# Substitutions in a minibinder against SE_2351

The target was UPF0355 protein SE_2351 from Staphylococcus epidermidis: MAKITVVNNQDELYKVINQKKSEGYLETELAVISKSKLHLDDLHNSQISLMATSGSFSDRMSRLLTGEDGEETVLSRYDLTDNELEGYKQDILNDKMLVVANSDRSSHDEVEDNNAAYKEVDITHYAAESEGPKA

The starting design was a 78-residue minibinder: SNEIIVTITLDPANPDLKPDEKYEVTVFLKNDKGWRVERGFMKAGETDTLTYTRKLKKLRVRVRNKKGEPVDGTVEVQ

Predicted starting complex, target first:
């Protein structure tokens, strides 16, 4: 059963994440839902899932992707009442974020179940060598 | 450079893509701690560019339609 906490800013986000970890949730059991992709190094170095509902994945180009209601599509995977869904949808639209704690770990199992990956790229071929030159 | 640039394209010529439909794009990212997931949405004809550090080891991209069925996307890494 997923538990959802609404946060208004980055400080609250990290506080809730740390609280969930102290309650025993693994990073693979946590997700953050936001309108646009979050660009936070601590999250990028974690196993926490990041879900964007309306904004582009793009780091810089588009602030508004299309106009289709991605909030409802993302939220429909949780067993929410209509009132809960509408409330969380409005929270996302008002630039708040949701922290989802889900003990069934379906996101992690999805990765480990592996036949779900359709395009794989081995990045170690592109890893930076020791830096010789400086700018 | 210190950046890895990943470009994901949903080719509008792909017969499996419908022009007004959003597709769920899942990016699985492996670093030293293991795997994590990023998800978002794209439409046919869109190109998204993602930037990562050299800590990234592997990347997997999966595209699914509303029924959960797989759809092909193009992935380039530079």
């Amino acid at each position: 059963m997923a538990k959802i906490t609404v946060v208004n800013n980055q400080d609250e986000l990290y506080k809730v994440i740390n609280q969930k970890k102290s309650e025993g949730y693994l990073e693979t059991e946590l997700a953050v839902i936001s309108k646009s992709k979050l660009h936070l190094d601590d999250l990028h170095n974690s196993q926490i899932s990041l879900m964007a509902t309306s904004g582009s994945f793009s780091d810089r180009m588009s602030r508004l992707l299309t106009g289709e209601d991605g909030e409802e599509t993302v939220l429909s995977r949780y067993d929410l009442t209509d009132n809960e869904l509408e409330g969380y949808k409005q929270d996302i639209l008002n630039d708040k974020m949701l922290v989802v704690a889900n003990s069934d770990r379906s996101s992690h199992d999805e990765v480990e179940d592996n036949n779900a990956a359709y395009k794989e790229v081995d990045i170690t071929h592109y890893a930076a060598e020791s830096e010789g030159p400086k700018a | 450079s210190n950046e890895i640039i990943v470009t994901i394209t949903l080719d509008p010529a792909n017969p499996d893509l419908k022009p007004d439909e959003k597709y769920e794009v899942t990016v699985f990212l492996k670093n030293d701690k293991g795997w994590r997931v990023e998800r978002g949405f794209m439409k046919a004809g869109e190109t998204d560019t993602l930037t990562y550090t050299r800590k990234l080891k592997k990347l997997r991209v999966r595209v699914r339609n509303k029924k959960g069925e797989p759809v092909d996307g193009t992935v380039e890494v530079q």

At the starting site, binder strand 3 formed backbone hydrogen bonds with target Leu50 and Ala52, while strand 5 paired with the target stretch from Lys119 to Thr124. Around these pairings, the target offered nonpolar side chains such as Met51, Val74 and Ile123, and charged ones such as Lys37, Arg77 and Glu110.

All structures and binding effects here were predicted by computation, not measured. Each trial modified the running best, initially the starting design.

## Trial 1: L59I

What L59I did to predicted binding was leave it about as it was. On binder strand 5, isoleucine kept the backbone hydrogen bond to target Val121 and rested against that residue instead of Ile123. This looked like an even exchange of nonpolar contacts, and leucine stayed.

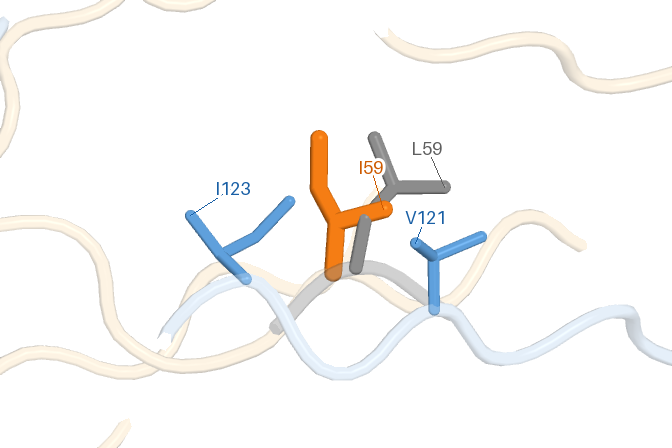
L59I, with the old side chain in gray, the new one in orange, and target Val121 and Ile123 in blue. Dashes in these pictures mark polar contacts in a single prediction; the text follows the consensus of the predictions, so the two can differ.

## Trial 2: N31S, R36T and K57V

With the running best as the baseline, N31S, R36T and K57V lowered predicted affinity. Binder Asn31 and Arg36 had hydrogen-bonded to target His44, while binder Lys57 had paired with target Ile123 and Thr124. Shorter side chains may have fallen short of His44, but the variant could not be placed reliably. It was dropped.

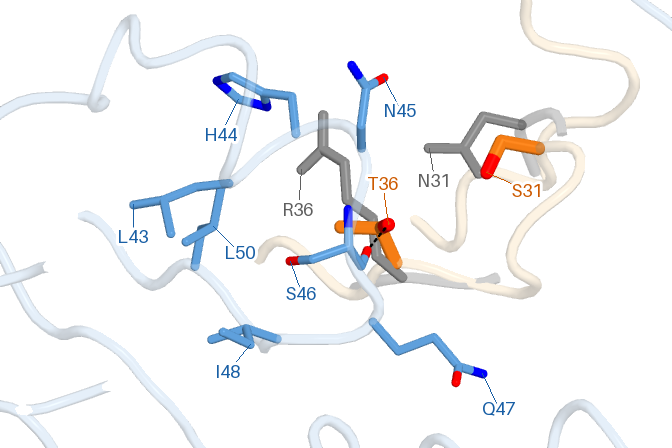
R36T and N31S beside target Leu43 through Ile48 and Leu50.

## Trial 3: K22G and G40F

For K22G and G40F, predicted binding improved on the running best. Glycine in the binder's loop gave up Lys22's hydrogen bond to the target Glu68 backbone. On strand 3, Phe40 supplied a ring that lay against target Lys37, whose salt bridge switched from binder Glu38 to Asp48. The added packing may have helped, though neither substitution was tested alone. Both were carried forward.

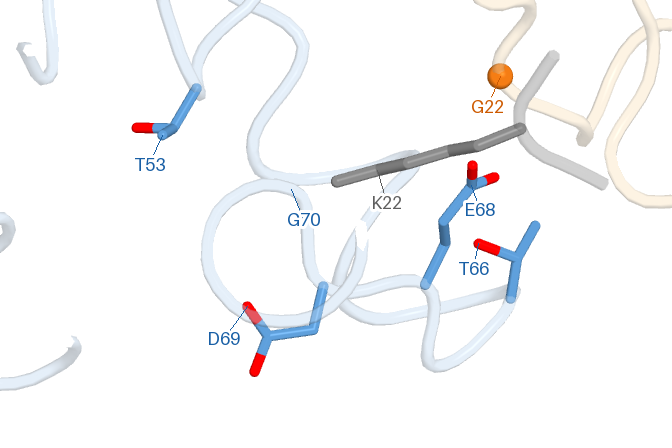
K22G near target Thr66, Glu68 and Asp69.

## Trial 4: Y52Q, T53Q and K58W

With Y52Q, T53Q and K58W introduced, computed affinity held about steady. On binder strand 4, Gln52 only grazed the target, while Gln53 gained a hydrogen bond to target Asn45. Binder Trp58 covered target Val121 as well as Asp122. Losses elsewhere, including binder Arg39's salt bridge to target Glu110, may have offset these gains. None was kept.

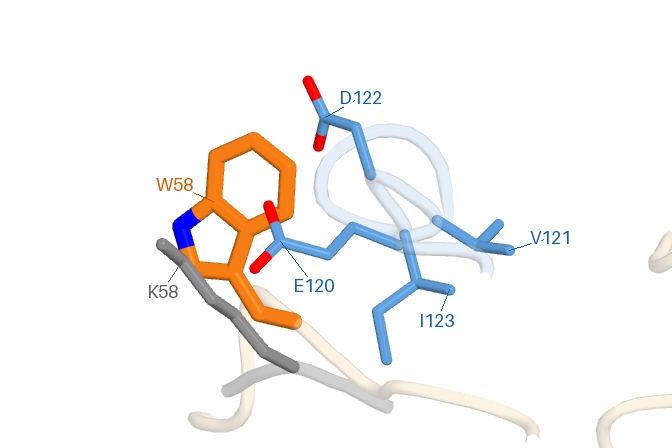
K58W alongside target Glu120 through Ile123.

## Trial 5: V37K, R39M and K43R

The variant with V37K, R39M and K43R behaved as an improved binder in the predictions. On strand 3, Met39 lay against target Met51 and Val74, removing Arg39's positive charge near target Arg77. Binder Lys37 took over the salt bridge to target Glu110, although it too sat near Arg77, and binder Arg43 met target Thr66. A nonpolar residue plausibly suited the Met51 and Val74 patch better, but the gain belonged to the set. All three were adopted.

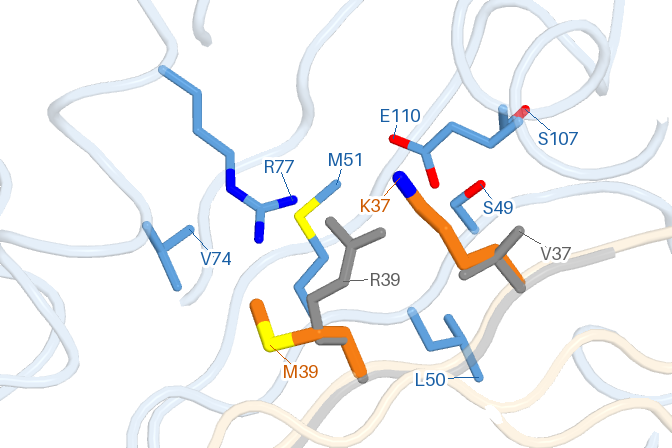
R39M and V37K among target Met51, Val74, Arg77 and Glu110.

## Trial 6: L50N, L59I and G73V

With L50N, L59I and G73V on the binder, predicted affinity roughly matched the running best. Asn50 on strand 4 replaced packing against target Lys37 with a hydrogen bond. Binder Ile59 preserved leucine's contacts, and loop residue Val73 leaned on target Lys119. These modest changes were not carried forward.

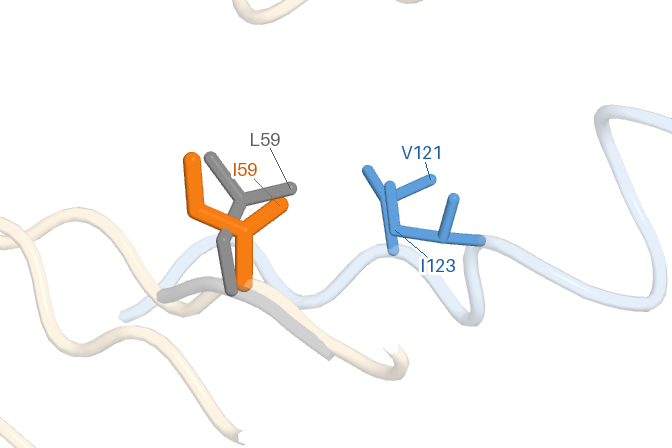
L59I next to target Val121 and Ile123.

## Trial 7: K33D, M39R and T53G

The predicted effect of K33D, M39R and T53G was to weaken binding greatly. Binder Lys33 had formed a salt bridge with target Glu27, which aspartate might repel, and Arg39 returned a charge to the position facing target Met51 and Val74. Binder Thr53 had lacked a consistent partner. No dependable structure emerged to check these explanations, and the set was discarded.

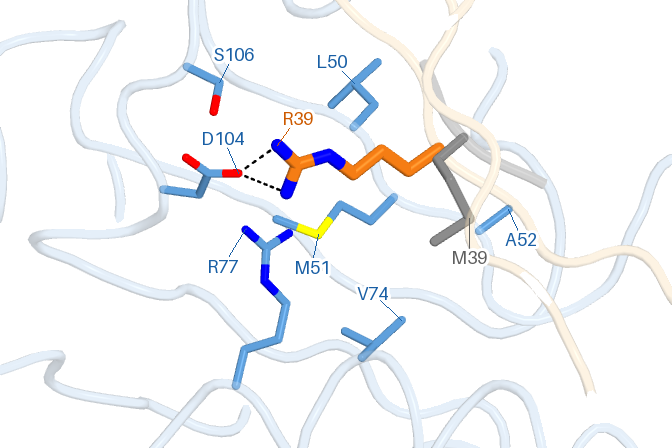
M39R with target Met51, Val74 and Arg77.

## Trial 8: D32K, L50N and R54K

Against the running best, D32K, L50N and R54K raised predicted affinity. Binder Asn50 again hydrogen-bonded to target Lys37, a reasonable partner for an amide, while neither new loop lysine held a lasting contact. Since L50N had also appeared in a neutral set, the contacts did not fully explain the gain. All three entered the running best.

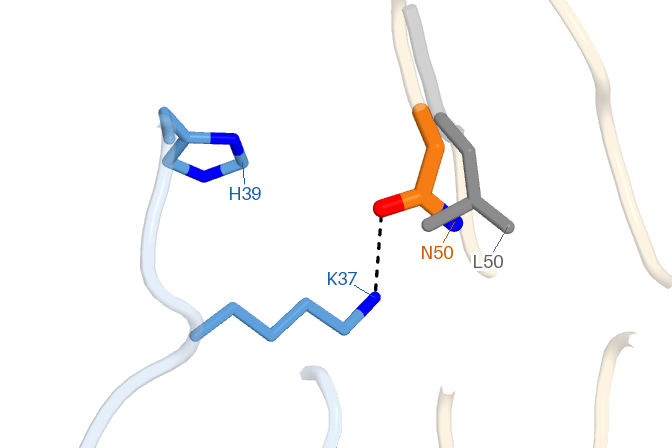
L50N beside target Lys37 and His39.

## Trial 9: K66Q

For K66Q, modelled binding persisted essentially unchanged. Lysine and glutamine alike only brushed target Glu68 from this binder loop, so there was probably little to gain or lose. Lys66 remained.

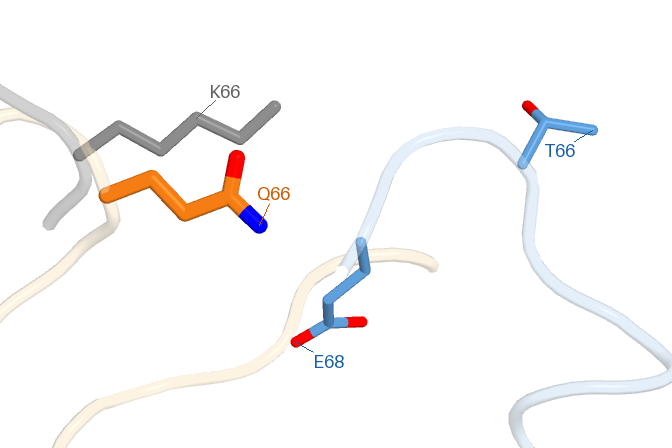
K66Q near target Thr66 and Glu68.

## Trial 10: W35K, R43Y and R60Q

Once W35K, R43Y and R60Q were introduced, predicted affinity fell. Binder position 35 exchanged packing on target Val111 for a salt bridge to Glu112, and binder Tyr43 met target Phe57, Met61 and Leu65. On strand 5, Gln60 lost arginine's hydrogen bond to the target Val111 backbone and its contact with Tyr118. A looser hold around Val111 may have outweighed the additions, and the set was dropped.

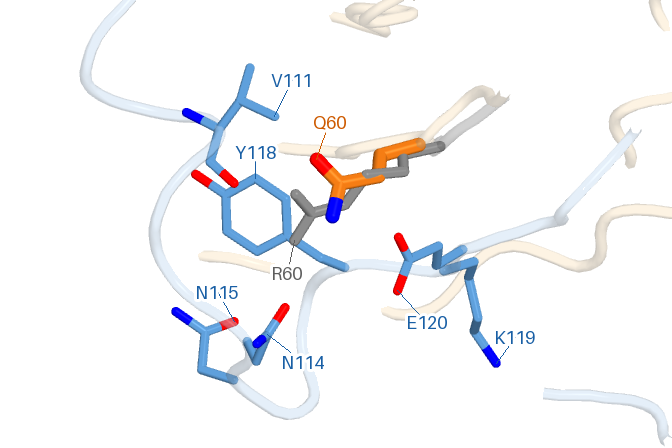
R60Q among target Val111, Tyr118 and Glu120.

## Trial 11: M39Y and P70Y

The M39Y and P70Y variant was predicted to behave much like the running best. Binder Tyr39 retained methionine's contacts and also reached target Arg77, suggesting room for a larger uncharged residue. Loop residue Tyr70 added hydrogen bonds to target Asn114 and Asn115, but binder Trp35 left target Val111, and binder Phe41 left target Val74. Neither substitution was retained.

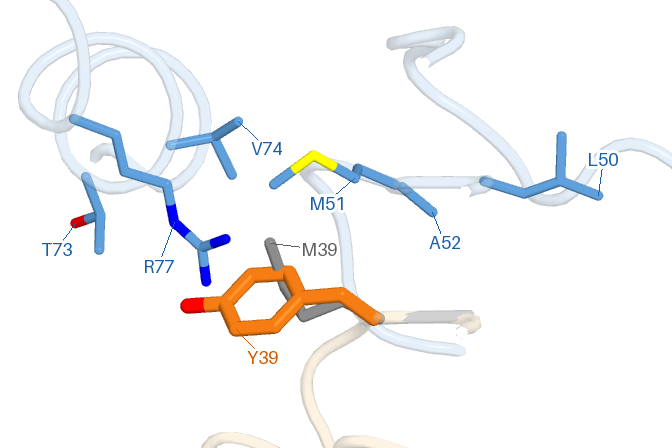
M39Y with target Met51, Val74 and Arg77.

## Trial 12: M39R, R43L and G73V

With M39R, R43L and G73V on the binder, computed affinity decreased. Arg39 formed a salt bridge to target Glu110, but lost contact with Val74 and sat near the like charge of Arg77. Binder Leu43 touched target Arg63 instead of Ser62, and binder Val73 traded a backbone hydrogen bond to target Lys119 for packing. Repulsion at position 39 was one plausible cost. The running best stood.

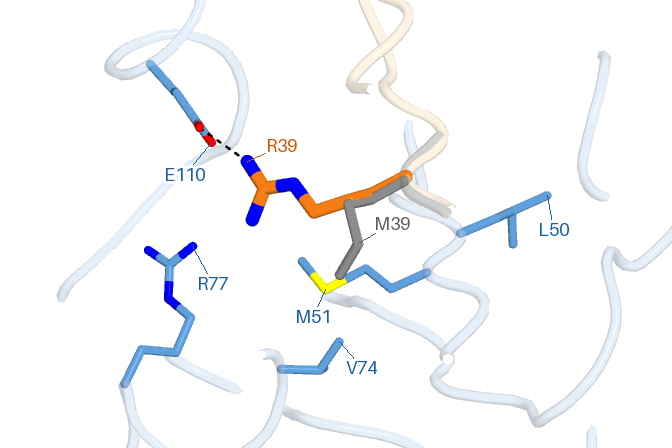
M39R amid target Met51, Val74, Arg77 and Glu110.

## Trial 13: R36H, L59D and G73Q

Together, R36H, L59D and G73Q left predicted binding about where it was. Binder His36 stayed against target His44 and found backbone partners in Leu43 and Ile48, while binder Gln73 rested on target Lys119. Asp59 lost leucine's packing but kept the bond to target Val121, suggesting that the backbone mattered most at this binder position. Nothing was carried forward.

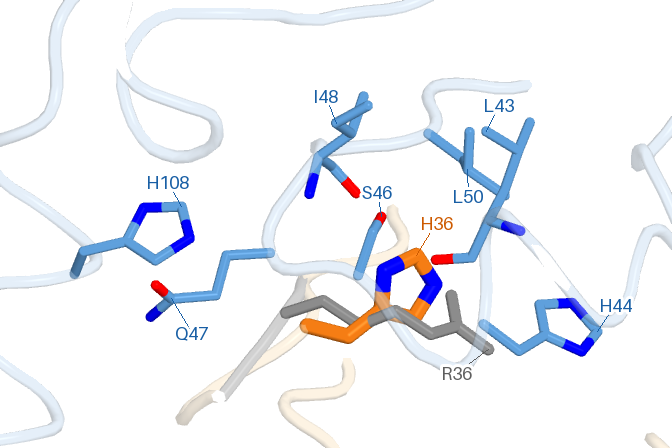
R36H beside target Leu43, His44, Ile48 and Leu50.

## Trial 14: L59I

With the updated running best as the baseline, L59I kept expected affinity near that level. Binder Ile59 maintained the backbone bond to target Val121 and packed against Ile123, though no longer against Val121. The position again seemed indifferent to side-chain branching, and leucine stayed.

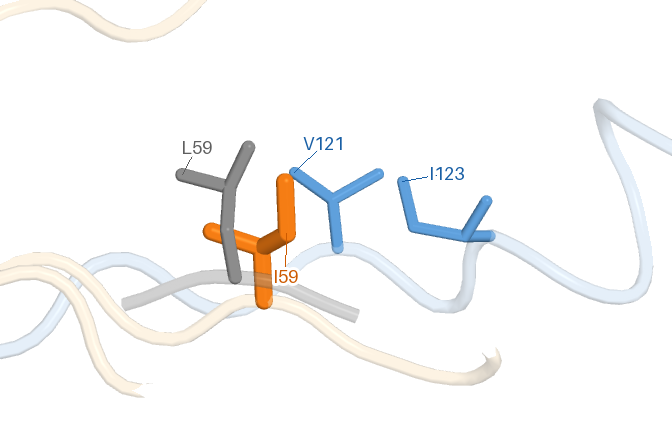
L59I facing target Val121 and Ile123.

## Trial 15: K37H, E38W and L59Y

For K37H, E38W and L59Y, predicted binding deteriorated sharply. Binder Lys37 and Glu38 had lain along target Ser49 and Leu50, and binder Leu59 along target Val121 and Ile123. Bulky rings on both pairing strands may have disrupted the fit, but the modelled placement was too uncertain to tell. The set was rejected.

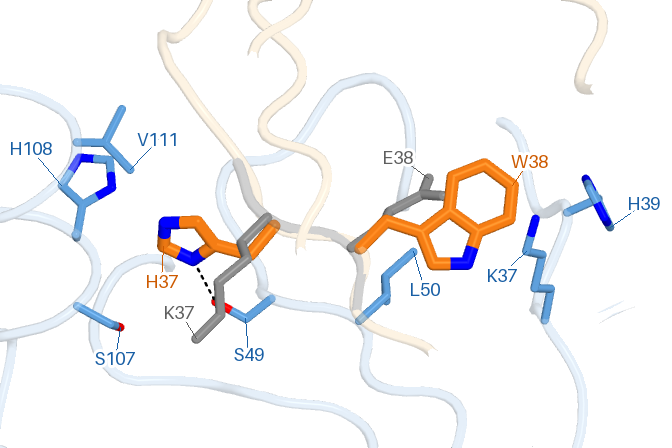
K37H and E38W on the binder, near target Lys37, Ser49 and Leu50.

## Trial 16: G22D

With G22D introduced, predicted affinity rose. Glycine in this binder loop had only skimmed target Glu68, whereas aspartate formed a salt bridge with target Arg63. That attraction apparently outweighed the nearby negative charge of Glu68. It also fitted the earlier gain when Lys22 was removed, though that change had not come alone. Asp22 was kept.

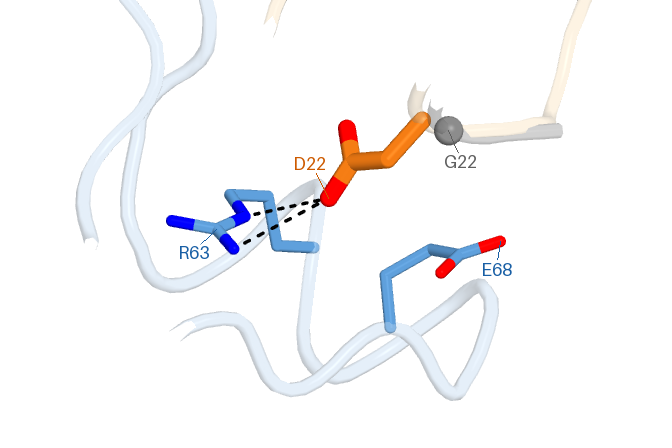
G22D with target Arg63 and Glu68.

## Trial 17: E24W and V77F

The E24W and V77F variant behaved as a severely compromised binder in the predictions. On strand 2, Trp24 gave up the salt bridge to target Arg77 and met Arg63, Leu64 and Asp69, and the binder shifted on the target. On strand 6, Phe77 kept valine's partners. The lost charge pair, the added bulk or both could have been responsible. Neither substitution was adopted.

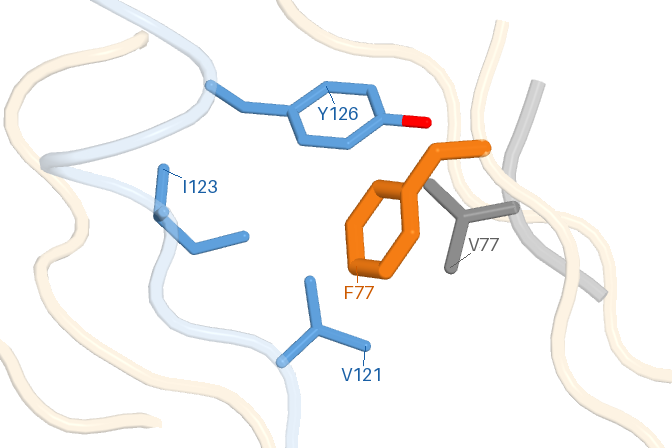
V77F against target Val121, Ile123 and Tyr126.

## Trial 18: K54H and V77Y

With K54H and V77Y on the binder, modelled affinity dropped below the running best. Loop residue His54 gained contacts with target Asp41, His44, Asn45 and His125, where lysine had hardly engaged the target. Binder Tyr77 lost valine's contact with target Tyr126. A ring may have fitted poorly there, but the contacts did not settle the cause. Both were set aside.

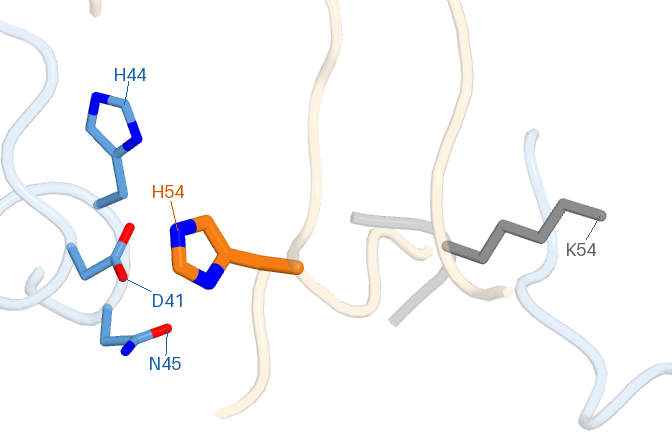
K54H near target Asp41, His44 and Asn45, with the old binder laid onto the new pose.

## Trial 19: K37V, M39R and R43L

What K37V, M39R and R43L did to predicted binding was weaken it markedly. The salt bridge to target Glu110 passed from binder position 37 back to Arg39, which lacked methionine's contact with target Val74 and lay near Arg77. Binder Glu24 lost its bridge to that arginine, and binder Leu43 lacked the hydrogen bond to target Thr66. This arrangement of charges seemed less suitable, and it was not kept.

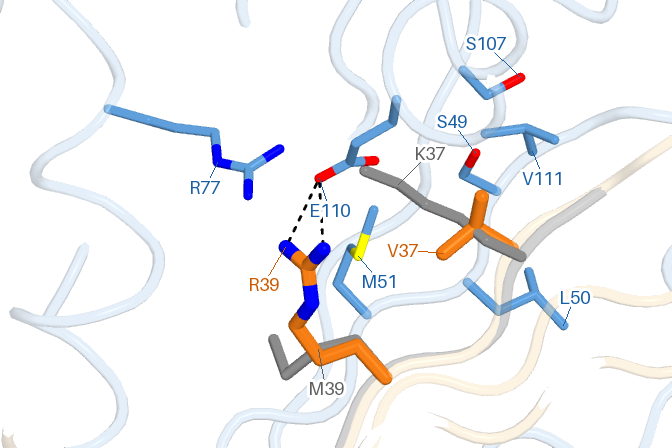
K37V and M39R among target Leu50, Met51, Arg77 and Glu110.

## The final design

The overall best came from trial 16 and was predicted to bind far better than the start. It carried K22D (by way of glycine), D32K, V37K, R39M, G40F, K43R, L50N and R54K, and its interface was modelled with confidence.

Its sequence was: SNEIIVTITLDPANPDLKPDEDYEVTVFLKNKKGWRKEMFFMRAGETDTNTYTKKLKKLRVRVRNKKGEPVDGTVEVQ

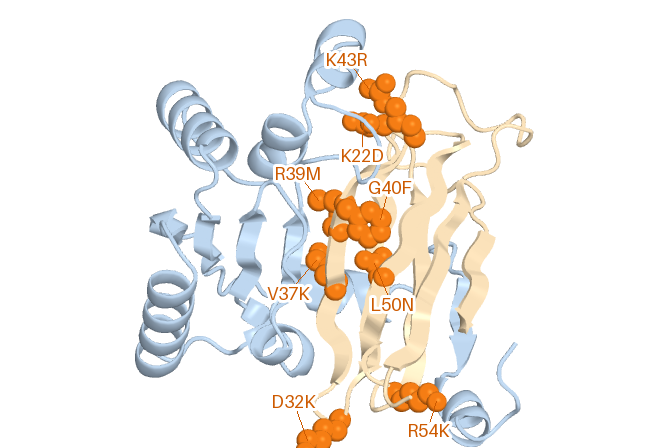
The whole final complex, with the target in pale blue, the binder in pale orange, and side chains that differ from the start as orange spheres.

## What this target wants from a binder

The predictions favored a binder anchored by backbone pairing: positions 37 and 39 with target Leu50 and Ala52, and positions 57, 59 and 61 with target Ile123, Val121 and Lys119. On strand 3, they favored an uncharged methionine or tyrosine at 39 over target Met51 and Val74, lysine at 37 toward target Glu110, and phenylalanine at 40 against target Lys37. Binder position 59 tolerated isoleucine and even aspartate.

Around that core, the favored design paired binder Asp22 with target Arg63, binder Glu24 with target Arg77, and binder Lys33 with target Glu27. It also offered target Lys37 polar partners in Asp48 and Asn50, and kept its own Trp35, Arg43 and Arg60. Only Asp22 earned its gain alone, so the other preferences were inferred from grouped substitutions and contacts.

The predictions argued against restoring arginine at binder position 39, placing leucine or tyrosine at 43, replacing binder Val77 with an aromatic residue, or loading both pairing strands with rings at once. Extra contacts often brought no predicted benefit when established ones were lost along the way.